User: The target is Butyrophilin subfamily 1 member A1-like, from Archelosauria: MLDLDTANPWLIVSEDQKSVRRDDKQQDLPDNPERFDTDPCVLGCEGFSSGRHYWEVEVGDGKDWAVGVARESVRRKGESTFISDEGVWAVQRWGGQFQALTSPVTPLSMNWVPRRVGIYLDYDRGQVAFFDADNESLIFTFPLASFMRERIHPWLWVWNSPLSLCH

The starting nanobody, numbered sequentially along its chain: QVQLVESGGGLVQPGGSLRLSCAASGSDDIVVREGWYRQAPGEQRESVASMFLFVITYYADSVKGRFTISRDNAKNTVALQMNSLKPEDTAVYYCHAKVSAIGGAEDYWGQGTQVTVSS

Predicted structure:
Amino acid sequence: MLDLDTANPWLIVSEDQKSVRRDDKQQDLPDNPERFDTDPCVLGCEGFSSGRHYWEVEVGDGKDWAVGVARESVRRKGESTFISDEGVWAVQRWGGQFQALTSPVTPLSMNWVPRRVGIYLDYDRGQVAFFDADNESLIFTFPLASFMRERIHPWLWVWNSPLSLCH
Amino acid sequence: QVQLVESGGGLVQPGGSLRLSCAASGSDDIVVREGWYRQAPGEQRESVASMFLFVITYYADSVKGRFTISRDNAKNTVALQMNSLKPEDTAVYYCHAKVSAIGGAEDYWGQGTQVTVSS
Repeated sequence: MLDLDTANPWLIVSEDQKSVRRDDKQQDLPDNPERFDTDPCVLGCEGFSSGRHYWEVEVGDGKDWAVGVARESVRRKGESTFISDEGVWAVQRWGGQFQALTSPVTPLSMNWVPRRVGIYLDYDRGQVAFFDADNESLIFTFPLASFMRERIHPWLWVWNSPLSLCH
Repeated sequence: QVQLVESGGGLVQPGGSLRLSCAASGSDDIVVREGWYRQAPGEQRESVASMFLFVITYYADSVKGRFTISRDNAKNTVALQMNSLKPEDTAVYYCHAKVSAIGGAEDYWGQGTQVTVSS
């Protein structure tokens, strides 16, 4: 579920902690150390430190979003560049264009638009991969990732469209 | 290159049980789907059970509740526990893996192991 204490003040997390949207005004939230204060990001509550994990994010028809995983130490304060060298492994759609957030960023040529993105994490092997959950097609597989023995959390970047965690 | 090696087939009476095992080797690429297919003489090969990304299981209606797919990650093996076997389960059973690769996915198959359910 989504971690309310990490959510950027522009974000509204649903009562069941599965959905998040960006609002047109900032929420009156504490400036605790774990909260993203600039970037419209939120983490999942569960930090993984071993094993294989899979979850899905409903992205719907949104043209601007990013979904993936992040190290617990990911930068929370000020603007950041969210790429694999900075501890974020994600796929984004920006202006309708798809990219993997590698270092440097990798454009993705896709002839379809996923509505639900599957995120696969194998912590022990350092594998992060992304699938279209509806047709089980591979979107992107990151090169072997270094998690630096940190907990790895679900990570969402939210713009004009809501995002929802699914099983 | 992924290599799949099946074991555990044989002859069993109706109502009996068998456990098939499939050992995988050869690649660190992500296995997108793995599982078991079967083919009886004169019939098309059909999916029996599979796992998507090691977490989401699927079963054919004809085996649901009787067969169980499982994985031993340490040994890199996938197993099919077949209980309450019926004569119509008689077939050659094939281990299958769909592995991620540049430009899509590749399918790999085992040699097949015969399962015969007969009195």

Advisor: All structures and binding effects here are computed predictions, not measurements.

User: The first trial is V32L+R33Y+F52T+S100G. In the binder, V32 rests on target F131, R33 forms a salt bridge with target E136, F52 lies against target Y54 and E136, and S100 grazes target L138. What happens?

Advisor: The set is expected to hurt, so the start remains the working design. No reliable binding position emerges. Losing the salt bridge may matter, but no replacement is isolated.

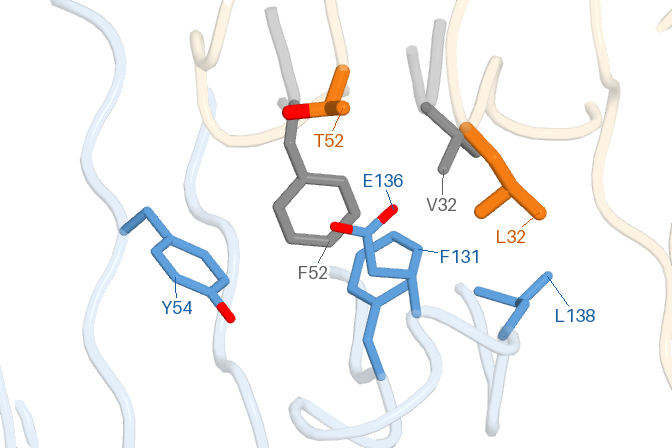
F52T and V32L near target Y54, F131, E136 and L138, with old side chains gray, new ones orange and target residues blue. The close-ups each come from a single predicted structure, whose polar contacts are dashed; a bond that most other predictions lack is treated as absent in the text.

User: What about I30F in CDR1, where isoleucine touches target Y120?

Advisor: It should make little difference and is not kept. The ring reaches target A129 and F131 as well, but binder F54 loses Y120, perhaps offsetting the gains.

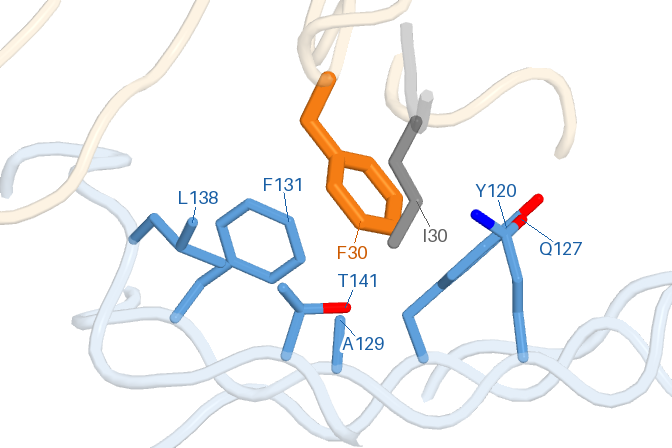
I30F with target Y120, A129 and F131.

User: And K98R? That CDR3 lysine has no lasting target contact.

Advisor: No real change is expected, so the lysine stays. Arginine pairs with target E136 and CDR3 engages target L138, while binder I30 and F54 leave target Y120, possibly an even trade.

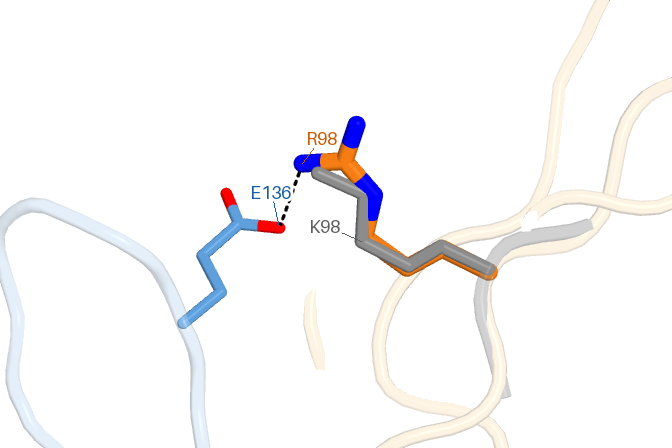
K98R and target E136, with the old binder overlaid on the new pose.

User: How does L53R fare? This CDR2 leucine nestles against target Y54, Y120 and F131.

Advisor: It is expected to hurt and is dropped. The binder's placement becomes uncertain, probably because a charged side chain suits this aromatic patch poorly.

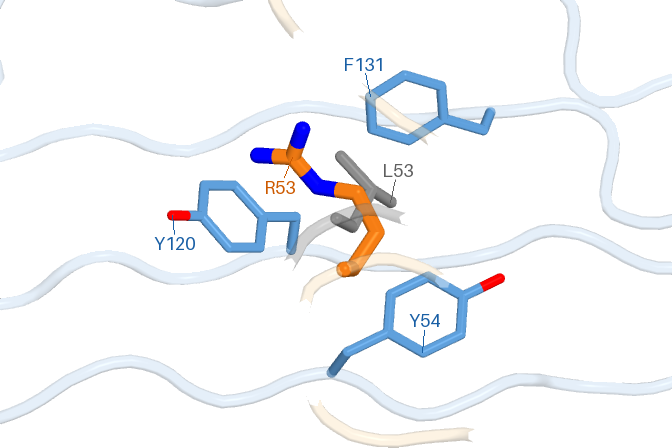
L53R beside target Y54, Y120 and F131.

User: What of S100A, at the CDR3 serine that grazes target L138?

Advisor: This is expected to help and enters the working design. Alanine only brushes target L138 and T141, so contacts explain little; shedding a hydroxyl may suit the nonpolar surroundings.

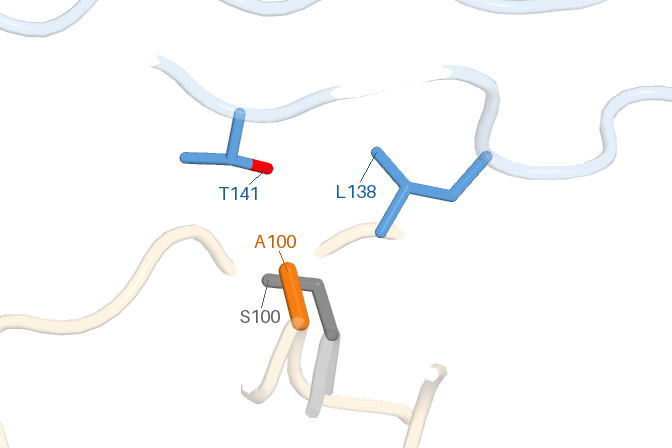
S100A with target L138 and T141.

User: Next is V32I+R33T+F52L+V55T. V32 touches target F131, R33 pairs with target E136, F52 meets both plus target Y54, and V55 leans on Y54.

Advisor: Together they are expected to hurt greatly, and none is kept. The complex cannot be placed with confidence. The salt bridge is again removed, though blame cannot be assigned.

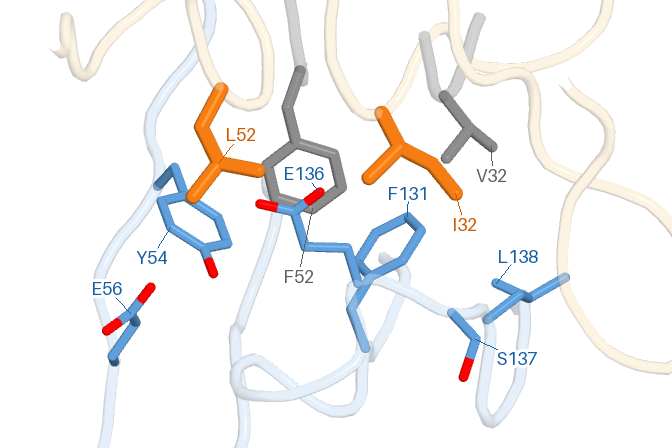
F52L and V32I near target Y54, F131 and E136.

User: And I30F+F54G+G103N+G104S? I30 now touches target Y120 and Q127, F54 lies on target R52, H53 and Y120, and neither CDR3 glycine holds a steady contact.

Advisor: The combination is expected to help and becomes the working design. In a shifted pose, F30 spreads across target Y120, A129, F131, L138 and T141, while G54 only skims target R52. N103 hydrogen-bonds to the backbone of target S109, N111 and L138, S104 brushes the surface nearby, and K98 pairs with target E136. Better CDR3 anchoring is a plausible cause, but no replacement can take sole credit.

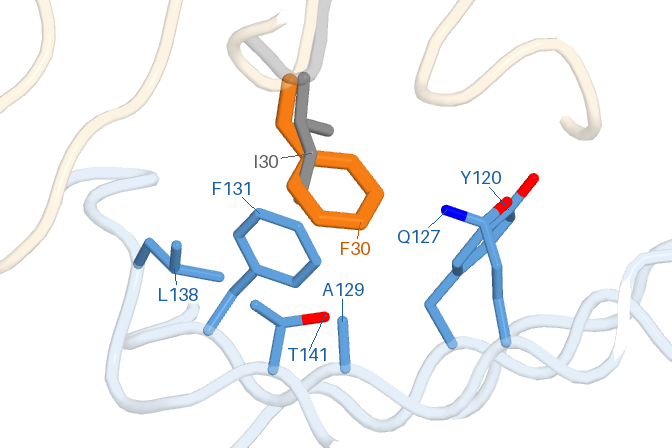
I30F with target Y120, A129, F131, L138 and T141, the old binder overlaid on the new pose.

User: What does R33W do to the CDR1 arginine paired with target E136?

Advisor: Expect it to hurt badly; the arginine stays. No dependable pose remains. Tryptophan is bulky and uncharged, and since every set removing R33 also loses its pose, the charge pair probably anchors the binder.

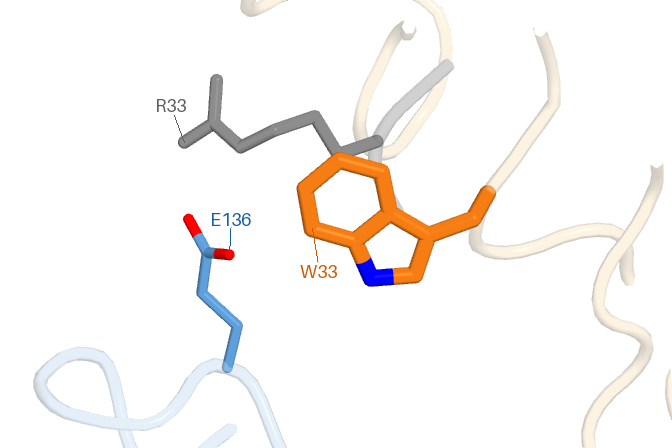
R33W beside target E136.

User: Then F30I+V32P? F30 spans target Y120, A129, F131, L138 and T141, and V32 sits on F131.

Advisor: The pair is expected to hurt a great deal and is discarded. I30 loses target Y120 and A129, P32 keeps F131, and binder A100 comes off F131. Thinner packing or a proline-distorted backbone could be responsible.

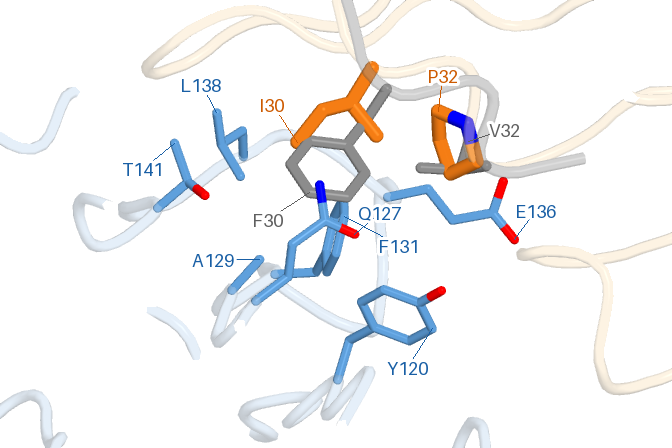
F30I and V32P with target Y120, A129 and F131.

User: How about F30L+I56R? F30 covers that same patch, and I56 in CDR2 touches target Y54 and H167.

Advisor: The expected effect is about neutral, and neither is adopted. The pose moves, leaving L30 on just target Y120 and F131. R56 forms salt bridges with target E56 and E136, but binder K98 loses E136, so gains and losses may cancel.

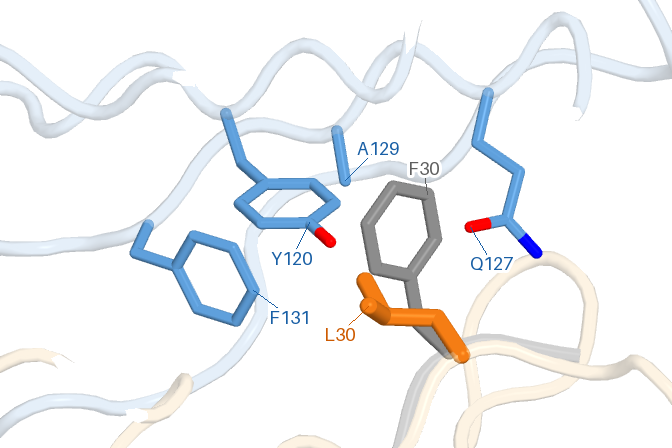
F30L with target Y120, A129 and F131, the old binder overlaid on the new pose.

User: Consider F30L+V55L+A101R+N103P. Besides F30's patch, V55 touches target R52 and Y54, A101 and N103 bond backbone to backbone with target L138, and N103 also holds the target loop at S109 and N111.

Advisor: These are expected to hurt, leaving the working design unchanged. L30 retains only target Y120, L55 and R101 make glancing contact, P103 disengages, and K98 loses its salt bridge. Proline cannot donate hydrogen bonds, which may contribute.

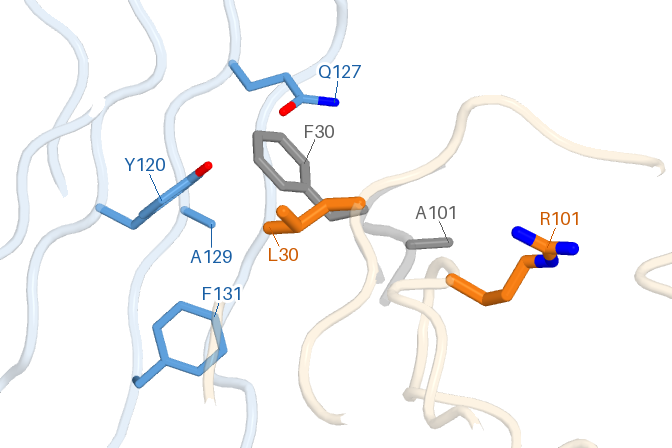
F30L and A101R with target Y120, A129 and F131, the old binder overlaid on the new pose.

User: And A101V+N103T, at those same partners of target L138, with N103 also holding the loop?

Advisor: This too is expected to hurt and is set aside. The binder shifts and both residues lose their hydrogen bonds, although I102 gains one with target T141. Branching next to the backbone may disfavor the earlier strand pairing.

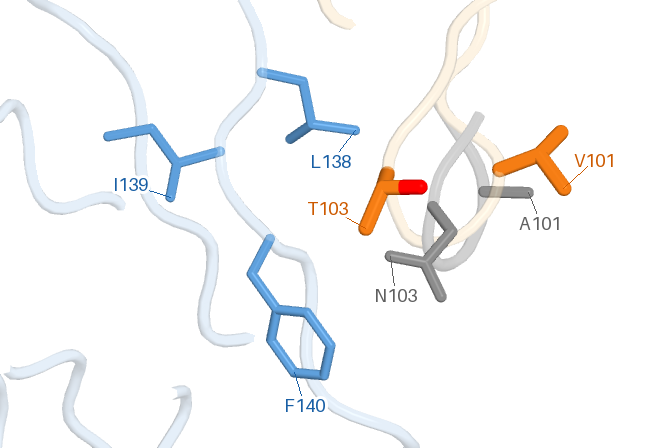
N103T and A101V with target L138, I139 and F140, the old binder overlaid on the new pose.

User: What about V55L+K98R? V55 rests on target R52 and Y54, and K98 pairs with target E136.

Advisor: They are expected to help, and both join the working design. L55 contacts target R52, H53 and Y120, R98 keeps the salt bridge, and the backbones of binder L53 and G54 hydrogen-bond to R52. CDR2 may sit more snugly. Neither replacement featured in a gain earlier, so context seems to matter.

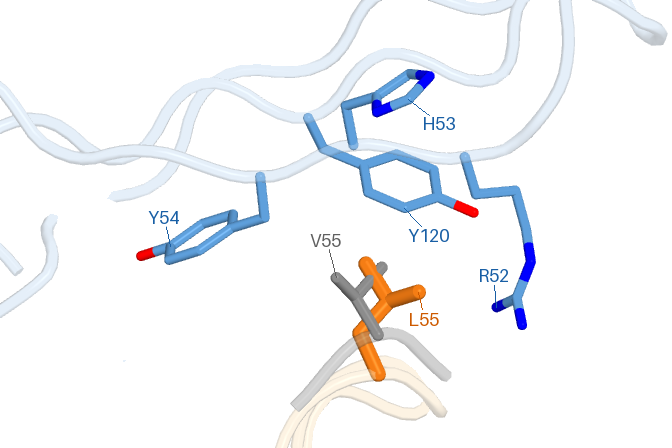
V55L with target R52, H53, Y54 and Y120.

User: And F30I+G54F+L55Y+S104N? F30 covers the patch around target Y120 and F131, G54 bonds to target R52, L55 touches target R52, H53 and Y120, and S104 brushes target W112, S137 and L138.

Advisor: The set is expected to hurt severely and is rejected. It yields no trustworthy pose. Added rings might crowd CDR2 against R52, but the cause is unresolved.

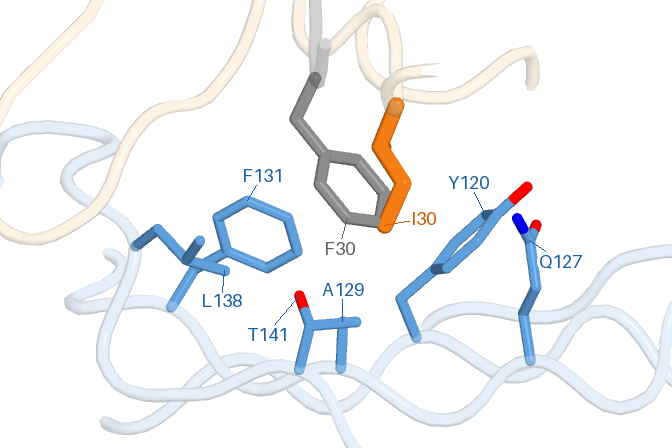
F30I near target Y120, A129, F131 and L138.

User: What about F52L alone? F52 lies against target Y54 and E136.

Advisor: On its own it is expected to help, and it is kept. L52 stays on target Y54, binder V32 reaches E136, and L55 gains Y54. The smaller side chain perhaps lets its neighbors settle closer, a benefit the earlier set containing F52L could have masked.

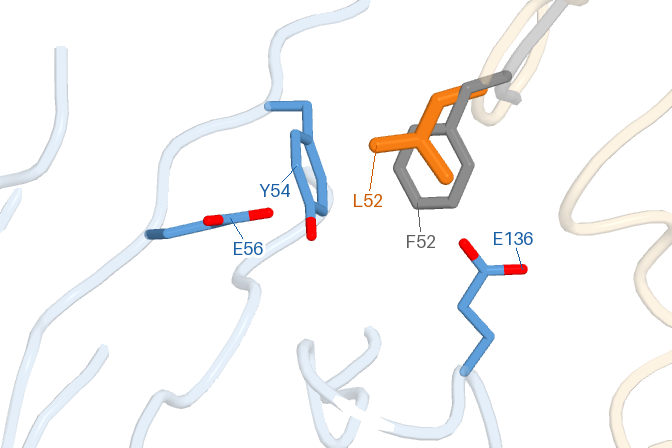
F52L with target Y54, E56 and E136.

User: Which design is best overall, and what does this target want?

Advisor: The best carries I30F+F52L+F54G+V55L+K98R+S100A+G103N+G104S and is predicted to bind far better than the start, with a confidently modelled interface: QVQLVESGGGLVQPGGSLRLSCAASGSDDFVVREGWYRQAPGEQRESVASMLLGLITYYADSVKGRFTISRDNAKNTVALQMNSLKPEDTAVYYCHARVAAINSAEDYWGQGTQVTVSS

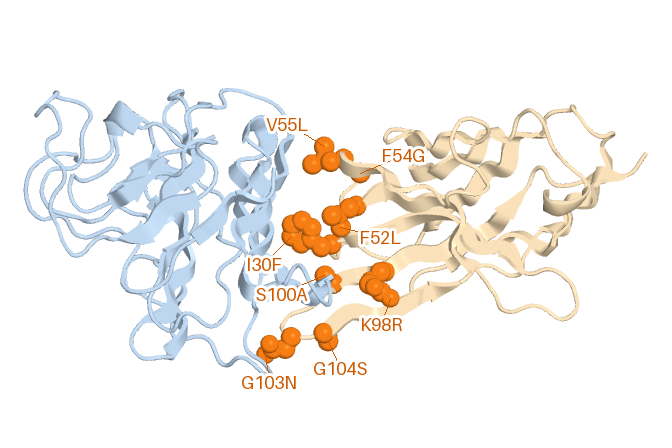
The final complex, with the target pale blue, the binder pale orange and side chains changed from the start as orange spheres.

The predictions favor nonpolar side chains over target Y54, Y120 and F131: leucines at binder 52, 53 and 55, valine at 32, isoleucine at 56 and phenylalanine at 30, although that ring brings no gain alone. They favor positive charge facing target E136, from binder R33 above all, supported by R98. In CDR3 they favor alanine at 100, backbone pairing of A101 and N103 with target L138, and asparagine at 103 to hold the target's S109–N111 loop.

The clearest things to avoid are removing binder R33 and putting arginine at 53. Proline at 32 or 103, branched residues at 101 and 103, and renewed bulk at 54 also look unfavorable, though that evidence comes only from combined replacements.